The target was a YokE-like PH domain-containing protein from Eubacteriales, or possibly one domain of it: MALQYNLERGGATMADIQLEPGEALIGQGMMAYWEPVLGSSCNVWRGTIFVTNKRVCFRISWTSHMEFELKLSEIRGFTVGKHLFATKVTIHSKSEEKFTVTGFPVKKLQGWLVQMGIQKI

The starting design was a 63-residue minibinder: QSEDGYFKFDNPFLQKLQNKLIIIIMAIGEYLEDKGIEDVKEIVKKLFEIKDKILKKLAKLLQ

Predicted complex (target, then binder):
Amino acid sequence: MALQYNLERGGATMADIQLEPGEALIGQGMMAYWEPVLGSSCNVWRGTIFVTNKRVCFRISWTSHMEFELKLSEIRGFTVGKHLFATKVTIHSKSEEKFTVTGFPVKKLQGWLVQMGIQKI
Amino acid sequence: QSEDGYFKFDNPFLQKLQNKLIIIIMAIGEYLEDKGIEDVKEIVKKLFEIKDKILKKLAKLLQ
């Protein structure tokens, strides 16, 4: 079995976030996204979260697209929890979608969300 | 430029271990950040490299 690590790293050109006119980057940081799979388990992917004055989005490392992207107006709020001593933040969309991330800048992430008017619920 | 891998194991123990190790490494980074340690990102990157080597060796042992 070829290791997915090597295959998924091949050929990808990593880019910074492309900001739209009038968009300002509030913060970014290395985090891990918890992708739900069938049943009660999840895959945990390392990547970068971005918070801007227009959106919150996450790019898995070695990809060139956002795994999730939510306009600030689409976000209902966020909740905070713990798992294996890690603080996790779950971003809740107004359409009842949930996006869970953990990572070392998790306290900064909470601050960036609040700065942009997204409340802890 | 950051680099990350994710192995897809048939063994469910290895899949669960991989996910737990990623979360634990992020918790270590969170602790170091709270303590004001510099270069937490580089430390976390090195921990992920070690995690990859350990999982690769375990996969060979359990095949």

The site lay mostly on the target's strands and adjoining loops. The binder's N-terminal loop sat by target Trp45 and Trp62, its first helix ran from target Val44 past Leu84 and Thr87 to Lys107 and Lys108, and its second helix covered target Phe104, Met30 and Arg46. All structures and outcomes here were computed predictions, with nothing measured at the bench.

Round one swapped asparagine 19 to alanine and glutamate 30 to histidine in the binder's first helix. Asn19 had hydrogen-bonded to the backbone of target Cys42 and Val44, and Glu30 to both the backbone and side chain of target Thr87. The pair greatly weakened predicted binding and was dropped. The binder could no longer be placed reliably. Lost hydrogen bonds were a plausible cause, but the blame could not be divided between the swaps.

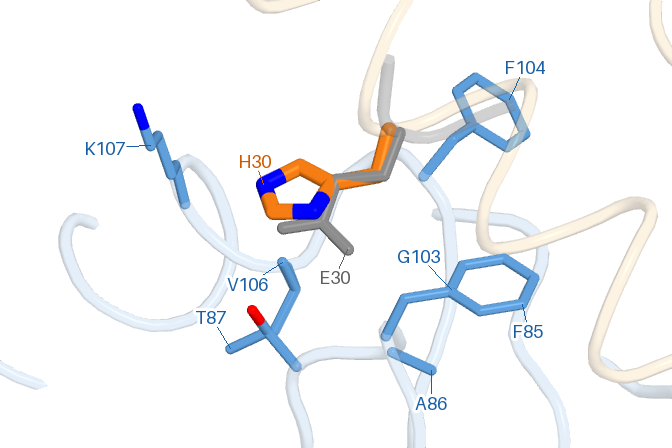
Glutamate 30 to histidine, with the old side chain gray, the new one orange, and target residues including Thr87 and Val106 blue. These views use one predicted model apiece and draw its polar contacts as dashes; the text counts only contacts that most of the models share.

Round two changed lysine 45 to arginine in the second helix, where the lysine had rested against target Met30. With this swap, predicted binding was about maintained, and the start remained the running best. Arg45 found no lasting partner, which suggested that the original contact contributed little.

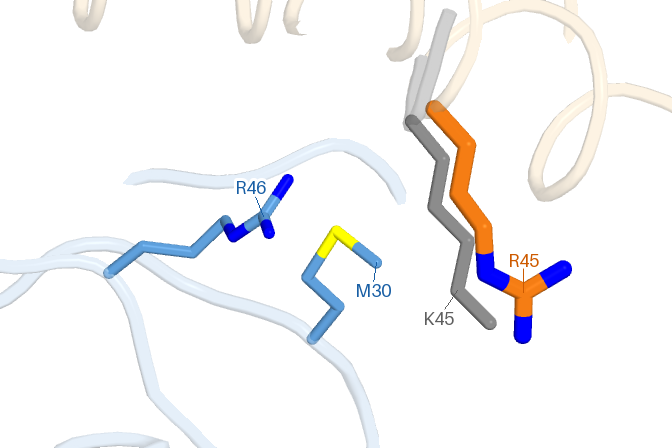
Lysine 45 to arginine, with target Met30 and Arg46.

Round three combined phenylalanine 7 to leucine, at a loop position with no regular target contact, and glutamate 30 to glycine, opposite target Thr87 and Val106. Against the running best, the pair lost heavily on computed binding. No dependable placement emerged. Glu30 was the likelier culprit, since glycine offers no side-chain hydrogen bonds and tends to loosen a helix.

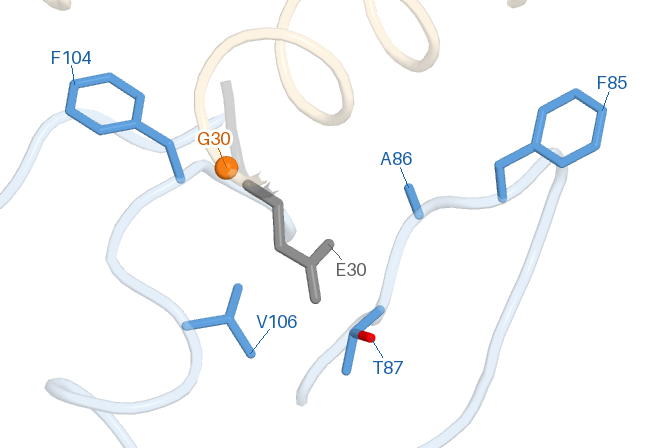
Glutamate 30 to glycine, with target Ala86, Thr87 and Val106.

Round four swapped tyrosine 6 to phenylalanine in the loop and lysine 41 to leucine in the second helix. Tyr6 had hydrogen-bonded to target Asn43 and leaned on Trp45, while Lys41 lay across target Met30 and Phe104. The variant was predicted to bind about as well and was not kept. Both replacements retained those neighbours, and the lost hydroxyl bond appeared dispensable.

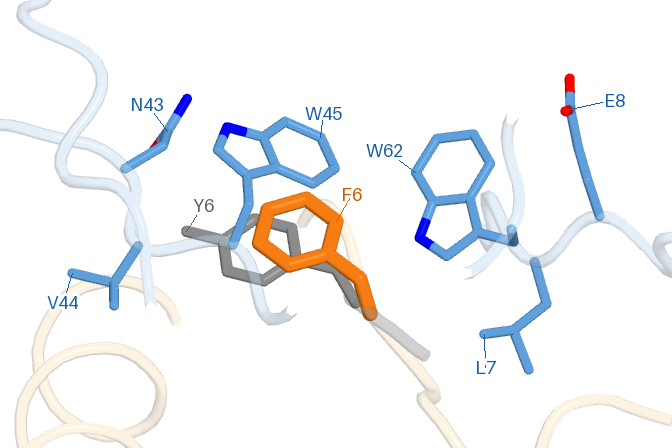
Tyrosine 6 to phenylalanine, with target Asn43, Trp45 and Trp62.

Round five tried isoleucine 23 to phenylalanine with lysine 41 to tryptophan. Ile23, in the first helix, had nestled among target Trp34, Val44 and Leu84, and Lys41 against target Met30 and Phe104. The swaps were expected to lower affinity. Trp41 kept the same partners, but Phe23 left target Val44 and spread along His83 to Ala86. The binder shifted, and its Asn19 lost the bond to target Cys42. Extra bulk at either position may have displaced it.

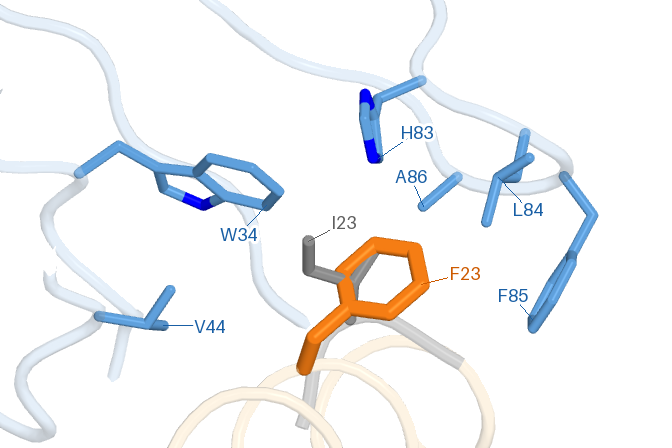
Isoleucine 23 to phenylalanine, with target Trp34, Val44 and His83 to Ala86.

Round six changed glutamate 33 to aspartate in the first helix and valine 40 to methionine in the second. Glu33 had formed a salt bridge with target Lys108, and Val40 had touched target Phe104. In the running best, the pair seemed unfavorable to modelled binding. Met40 still met Phe104, but Asp33 only grazed Lys108, and binder Lys45 left target Met30. Aspartate, one carbon shorter, probably could not hold the bridge, though the methionine may also have cost something.

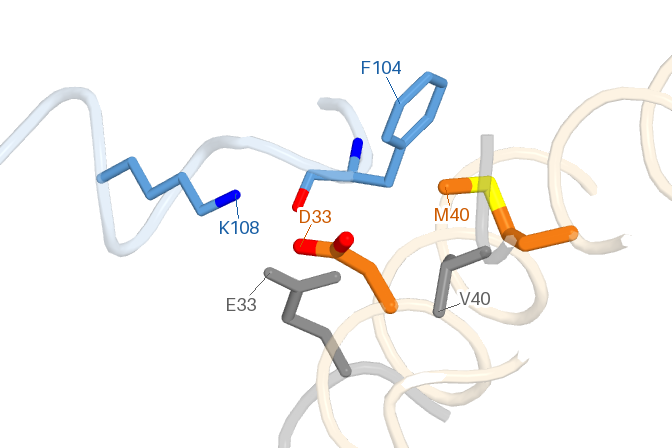
Glutamate 33 to aspartate and valine 40 to methionine, with target Phe104 and Lys108.

Round seven swapped isoleucine 22 to phenylalanine and valine 40 to phenylalanine, one in each helix. The old side chains had touched target Val44 and Phe104, respectively. Predicted binding weakened. Phe40 stayed on its partner, while Phe22 turned to target Met30, Met31, Ala32 and Arg46. The binder moved, gaining loop contacts but again breaking the bond from its Asn19 to target Cys42. The rings were perhaps too large for the original fit.

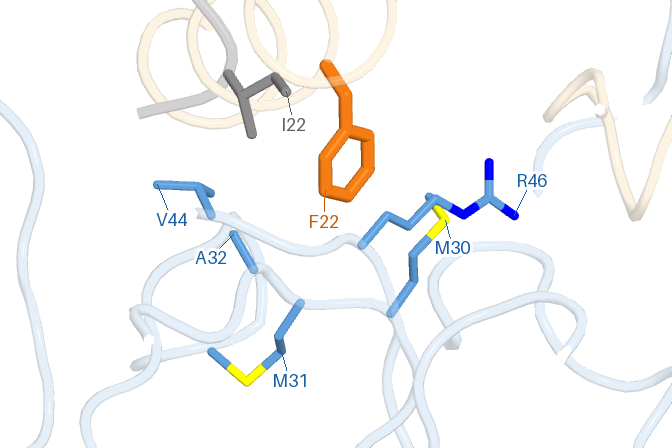
Isoleucine 22 to phenylalanine, with target Met30, Ala32, Val44 and Arg46.

Round eight made a single swap beside target Val44, isoleucine 22 to threonine. With it, predicted binding was enhanced, and this became the running best. Thr22 still touched that valine, but the binder settled differently: its Tyr6 gained a hydrogen bond to the backbone of target Arg46, and its Glu3 left target Trp62. The smaller branched side chain may have allowed a better seating.

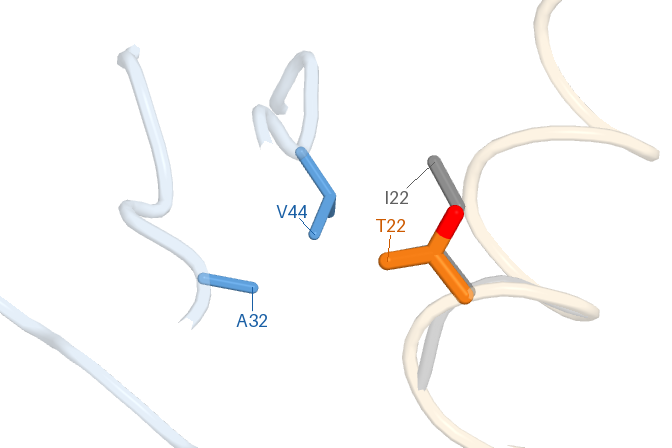
Isoleucine 22 to threonine, with target Ala32 and Val44.

Round nine reversed two charges on the second helix, lysine 41 to glutamate and lysine 51 to glutamate. Lys41 had lain on target Met30 and Phe104, whereas Lys51 had no consistent partner. Against the running best, the pair won on computed binding and was carried forward. Neither position changed partners, but binder Asp52 gained a salt bridge to target Arg46, and binder Phe48 reached target Met30. A less positive helix plausibly approached the arginine more easily.

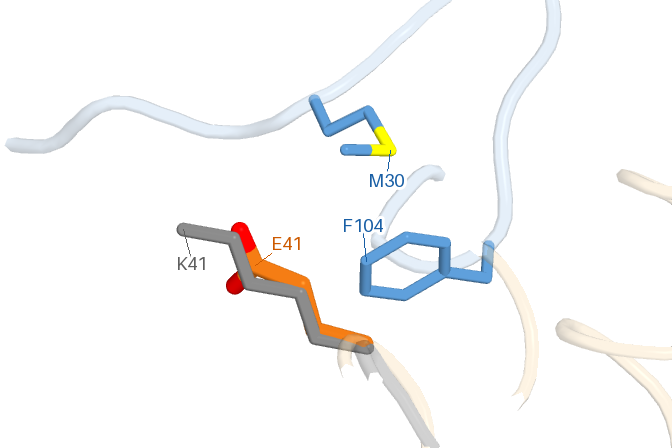
Lysine 41 to glutamate, with target Met30 and Phe104.

Round ten swapped phenylalanine 48 to arginine, replacing the second-helix ring that lay on target Met30 and Arg46. The variant was predicted to bind far worse. Arg48 reached both residues but put its positive charge close to Arg46. The binder shifted, losing contacts with target Asn43 and Trp45. Repulsion was the likely trouble, and a new bridge from binder Glu51 to Arg46 did not make up for it.

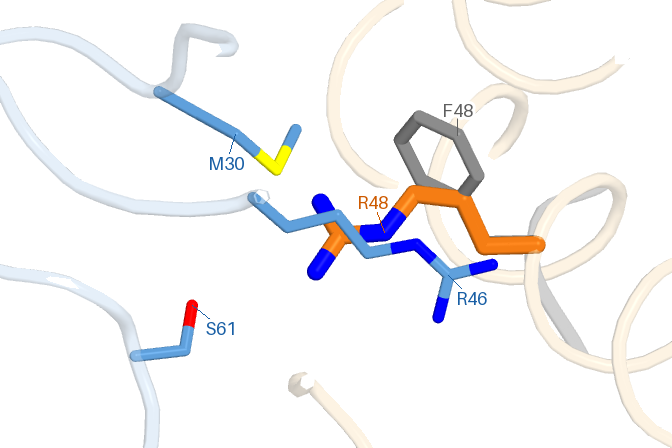
Phenylalanine 48 to arginine, with target Met30, Arg46 and Ser61.

Round eleven changed phenylalanine 48 to aspartate, at the same spot over target Met30 and Arg46. The swap was expected to lower affinity, though less severely than arginine. Asp48 formed a salt bridge with Arg46 but no longer touched Met30, and neither did binder Met26. Matching the charge apparently could not replace the ring's nonpolar packing.

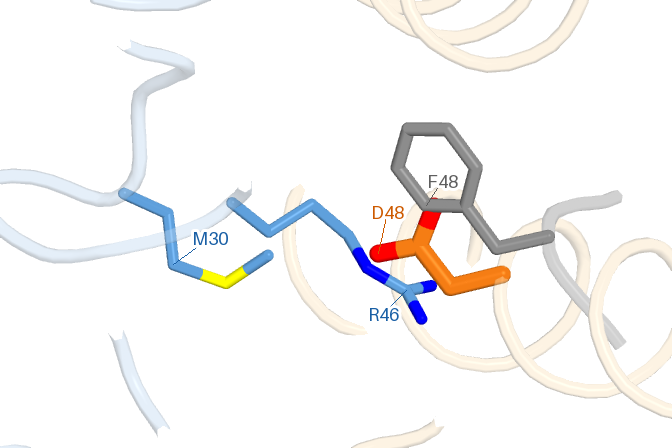
Phenylalanine 48 to aspartate, with target Met30 and Arg46.

Round twelve paired glutamate 30 to threonine with aspartate 34 to glutamate in the first helix. Glu30 had held target Thr87, and Asp34 had bridged to target Lys107. Together they seemed strongly unfavorable to modelled binding. In the shifted complex, Thr30 bonded to the backbone of target Gly103 instead, and Glu34 touched Lys107 without a salt bridge. Threonine was probably too short to reach Thr87, although neither swap was tested alone.

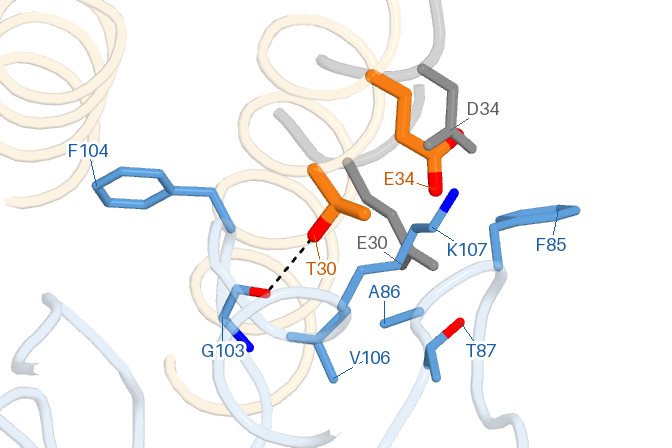
Glutamate 30 to threonine and aspartate 34 to glutamate, with target Thr87, Gly103 and Lys107.

Round thirteen swapped glutamate 33 to lysine and aspartate 52 to threonine. These acids had formed salt bridges with target Lys108 and Arg46, respectively. The swaps weakened predicted binding. Both bridges disappeared and the binder moved, with Lys33 lying on target Phe104 near Lys108, and Thr52 just brushing Arg46. Lost attraction and added repulsion could both have contributed.

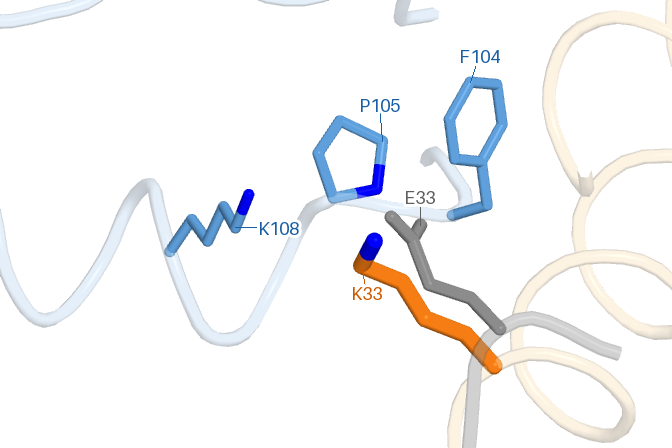
Glutamate 33 to lysine, with target Phe104, Pro105 and Lys108.

Round fourteen tried phenylalanine 7 to valine with glutamate 30 to serine. Phe7 had only skimmed target Trp45, while Glu30 had engaged target Thr87 and Val106. With both applied, predicted binding was sharply reduced. Val7 remained marginal, and Ser30 gave up both partners for target Phe104. This again pointed to a need for reach at position 30.

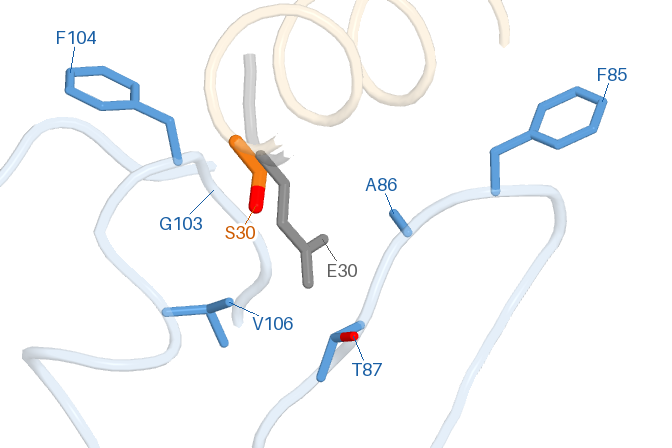
Glutamate 30 to serine, with target Thr87, Phe104 and Val106.

Round fifteen changed lysine 45 to histidine and phenylalanine 48 to tyrosine. Both old residues had touched target Met30, and Phe48 also Arg46. Against the running best, the pair lost on computed binding. His45 kept Met30, but Tyr48 kept only Arg46, and contacts with target Asn43 and Trp45 fell away elsewhere. The added hydroxyl may have suited the methionine patch poorly, though a cost from histidine could not be excluded.

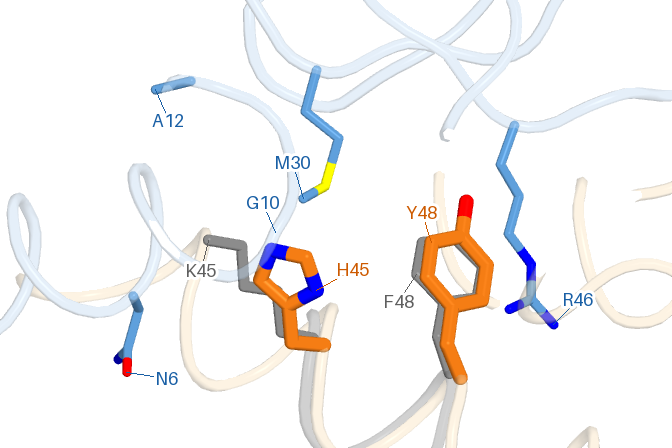
Phenylalanine 48 to tyrosine and lysine 45 to histidine, with target Met30 and Arg46.

Round sixteen swapped alanine 27 to glycine and lysine 35 to asparagine in the first helix. Ala27 had sat against target Phe85 and Ala86, and Lys35 had no settled contact. The variant was predicted to bind about as well and was set aside. Gly27 made only glancing contact and Asn35 stayed free, so the alanine's methyl group seemed to matter little.

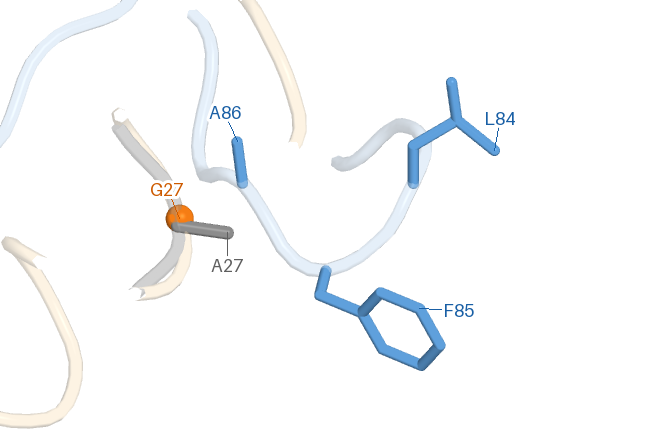
Alanine 27 to glycine, with target Leu84, Phe85 and Ala86.

Round seventeen changed glycine 5 to tyrosine and tyrosine 6 to glutamine in the loop. Gly5 had lacked a stable partner, while Tyr6 had touched target Trp45, Arg46 and Trp62 and bonded to the Arg46 backbone. The swaps were expected to raise affinity and joined the running best. As the binder resettled, Tyr5 took over Trp62, Gln6 bonded to the backbone of both target Val44 and Arg46, and binder Asn19 gained a bond to target Asn43. Sharing aromatic packing and hydrogen bonding between two residues probably helped.

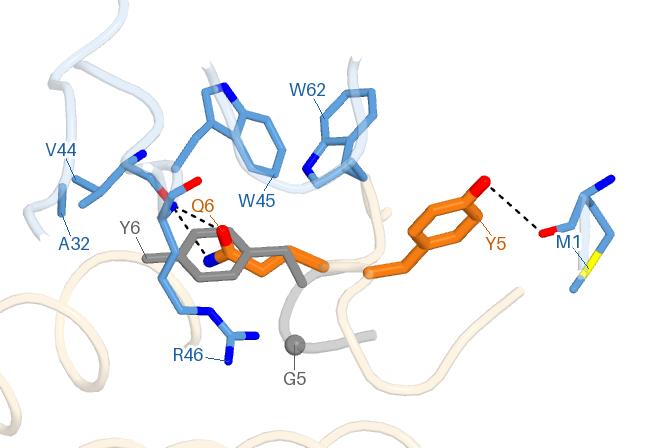
Tyrosine 6 to glutamine and glycine 5 to tyrosine, with target Val44, Trp45, Arg46 and Trp62.

Round eighteen swapped aspartate 34 to phenylalanine, replacing the salt-bridge partner of target Lys107. This seemed inconsequential for modelled binding and was not adopted. Phe34 made no persistent contact, while binder Glu33 picked up target Phe104. The bridge was apparently worth little, as is common for charge pairs on a protein surface.

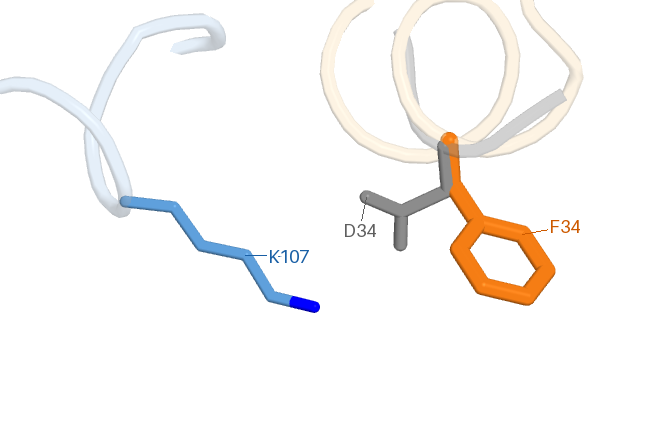
Aspartate 34 to phenylalanine, with target Lys107.

Round nineteen changed glutamate 30 to glutamine, at the contact with target Thr87 and Val106. It had no clear effect on predicted binding, so glutamate stayed. Gln30 preserved the bond to the Thr87 backbone and added others to target Thr102 and the Gly103 backbone. Length and hydrogen bonding therefore seemed more important here than charge.

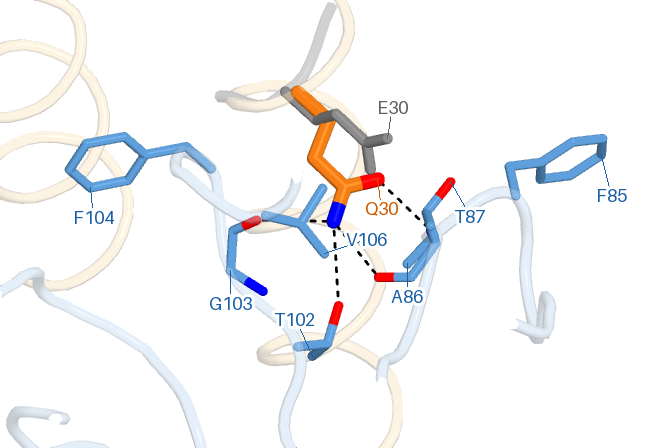
Glutamate 30 to glutamine, with target Thr87, Thr102, Gly103 and Val106.

The best design overall came from round seventeen: QSEDYQFKFDNPFLQKLQNKLTIIIMAIGEYLEDKGIEDVEEIVKKLFEIEDKILKKLAKLLQ

It differed from the start by Tyr5, Gln6, Thr22, Glu41 and Glu51, ranked far above it, and had a confidently predicted interface.

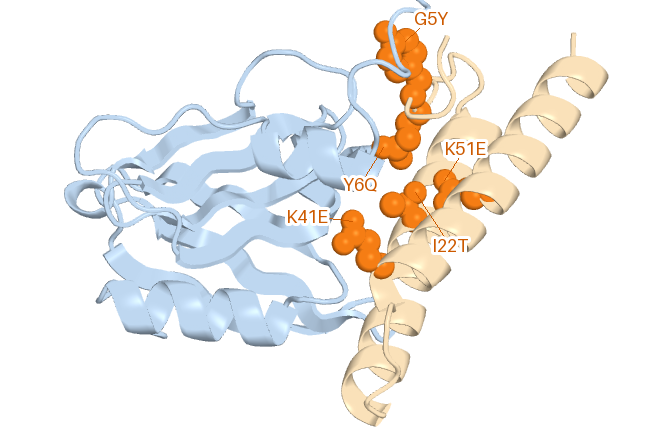
The final complex, with the target pale blue, the binder pale orange and the side chains that differ from the start as orange spheres.

The predictions favored a binder that hydrogen-bonded to the target's backbone at both ends of the site. At one end, binder position 30 needed a long polar side chain, glutamate or glutamine, to reach target Thr87. Every variant with histidine, glycine, threonine or serine there fared far worse, although each carried a second swap. At the other end, the amides of binder Gln6 and Asn19 held the target strand from Cys42 to Arg46, with the ring of binder Tyr5 against target Trp62.

Between those anchors, the predictions favored modest side chains: threonine at binder position 22, isoleucine at 23 and valine at 40. Phenylalanine did best at 48, spanning target Met30 and Arg46. Acids suited the target's positive patches, with binder Glu33 facing Lys108 and Asp52 facing Arg46 from a second helix that also carried Glu41 and Glu51. Binder positions 27, 34, 35 and 45 tolerated some change. The things to avoid were added bulk at 22, 23 and 40, as far as paired swaps could show, shorter side chains at 30 and 33, polar replacements at 48, and positive charge beside target Arg46 or Lys108.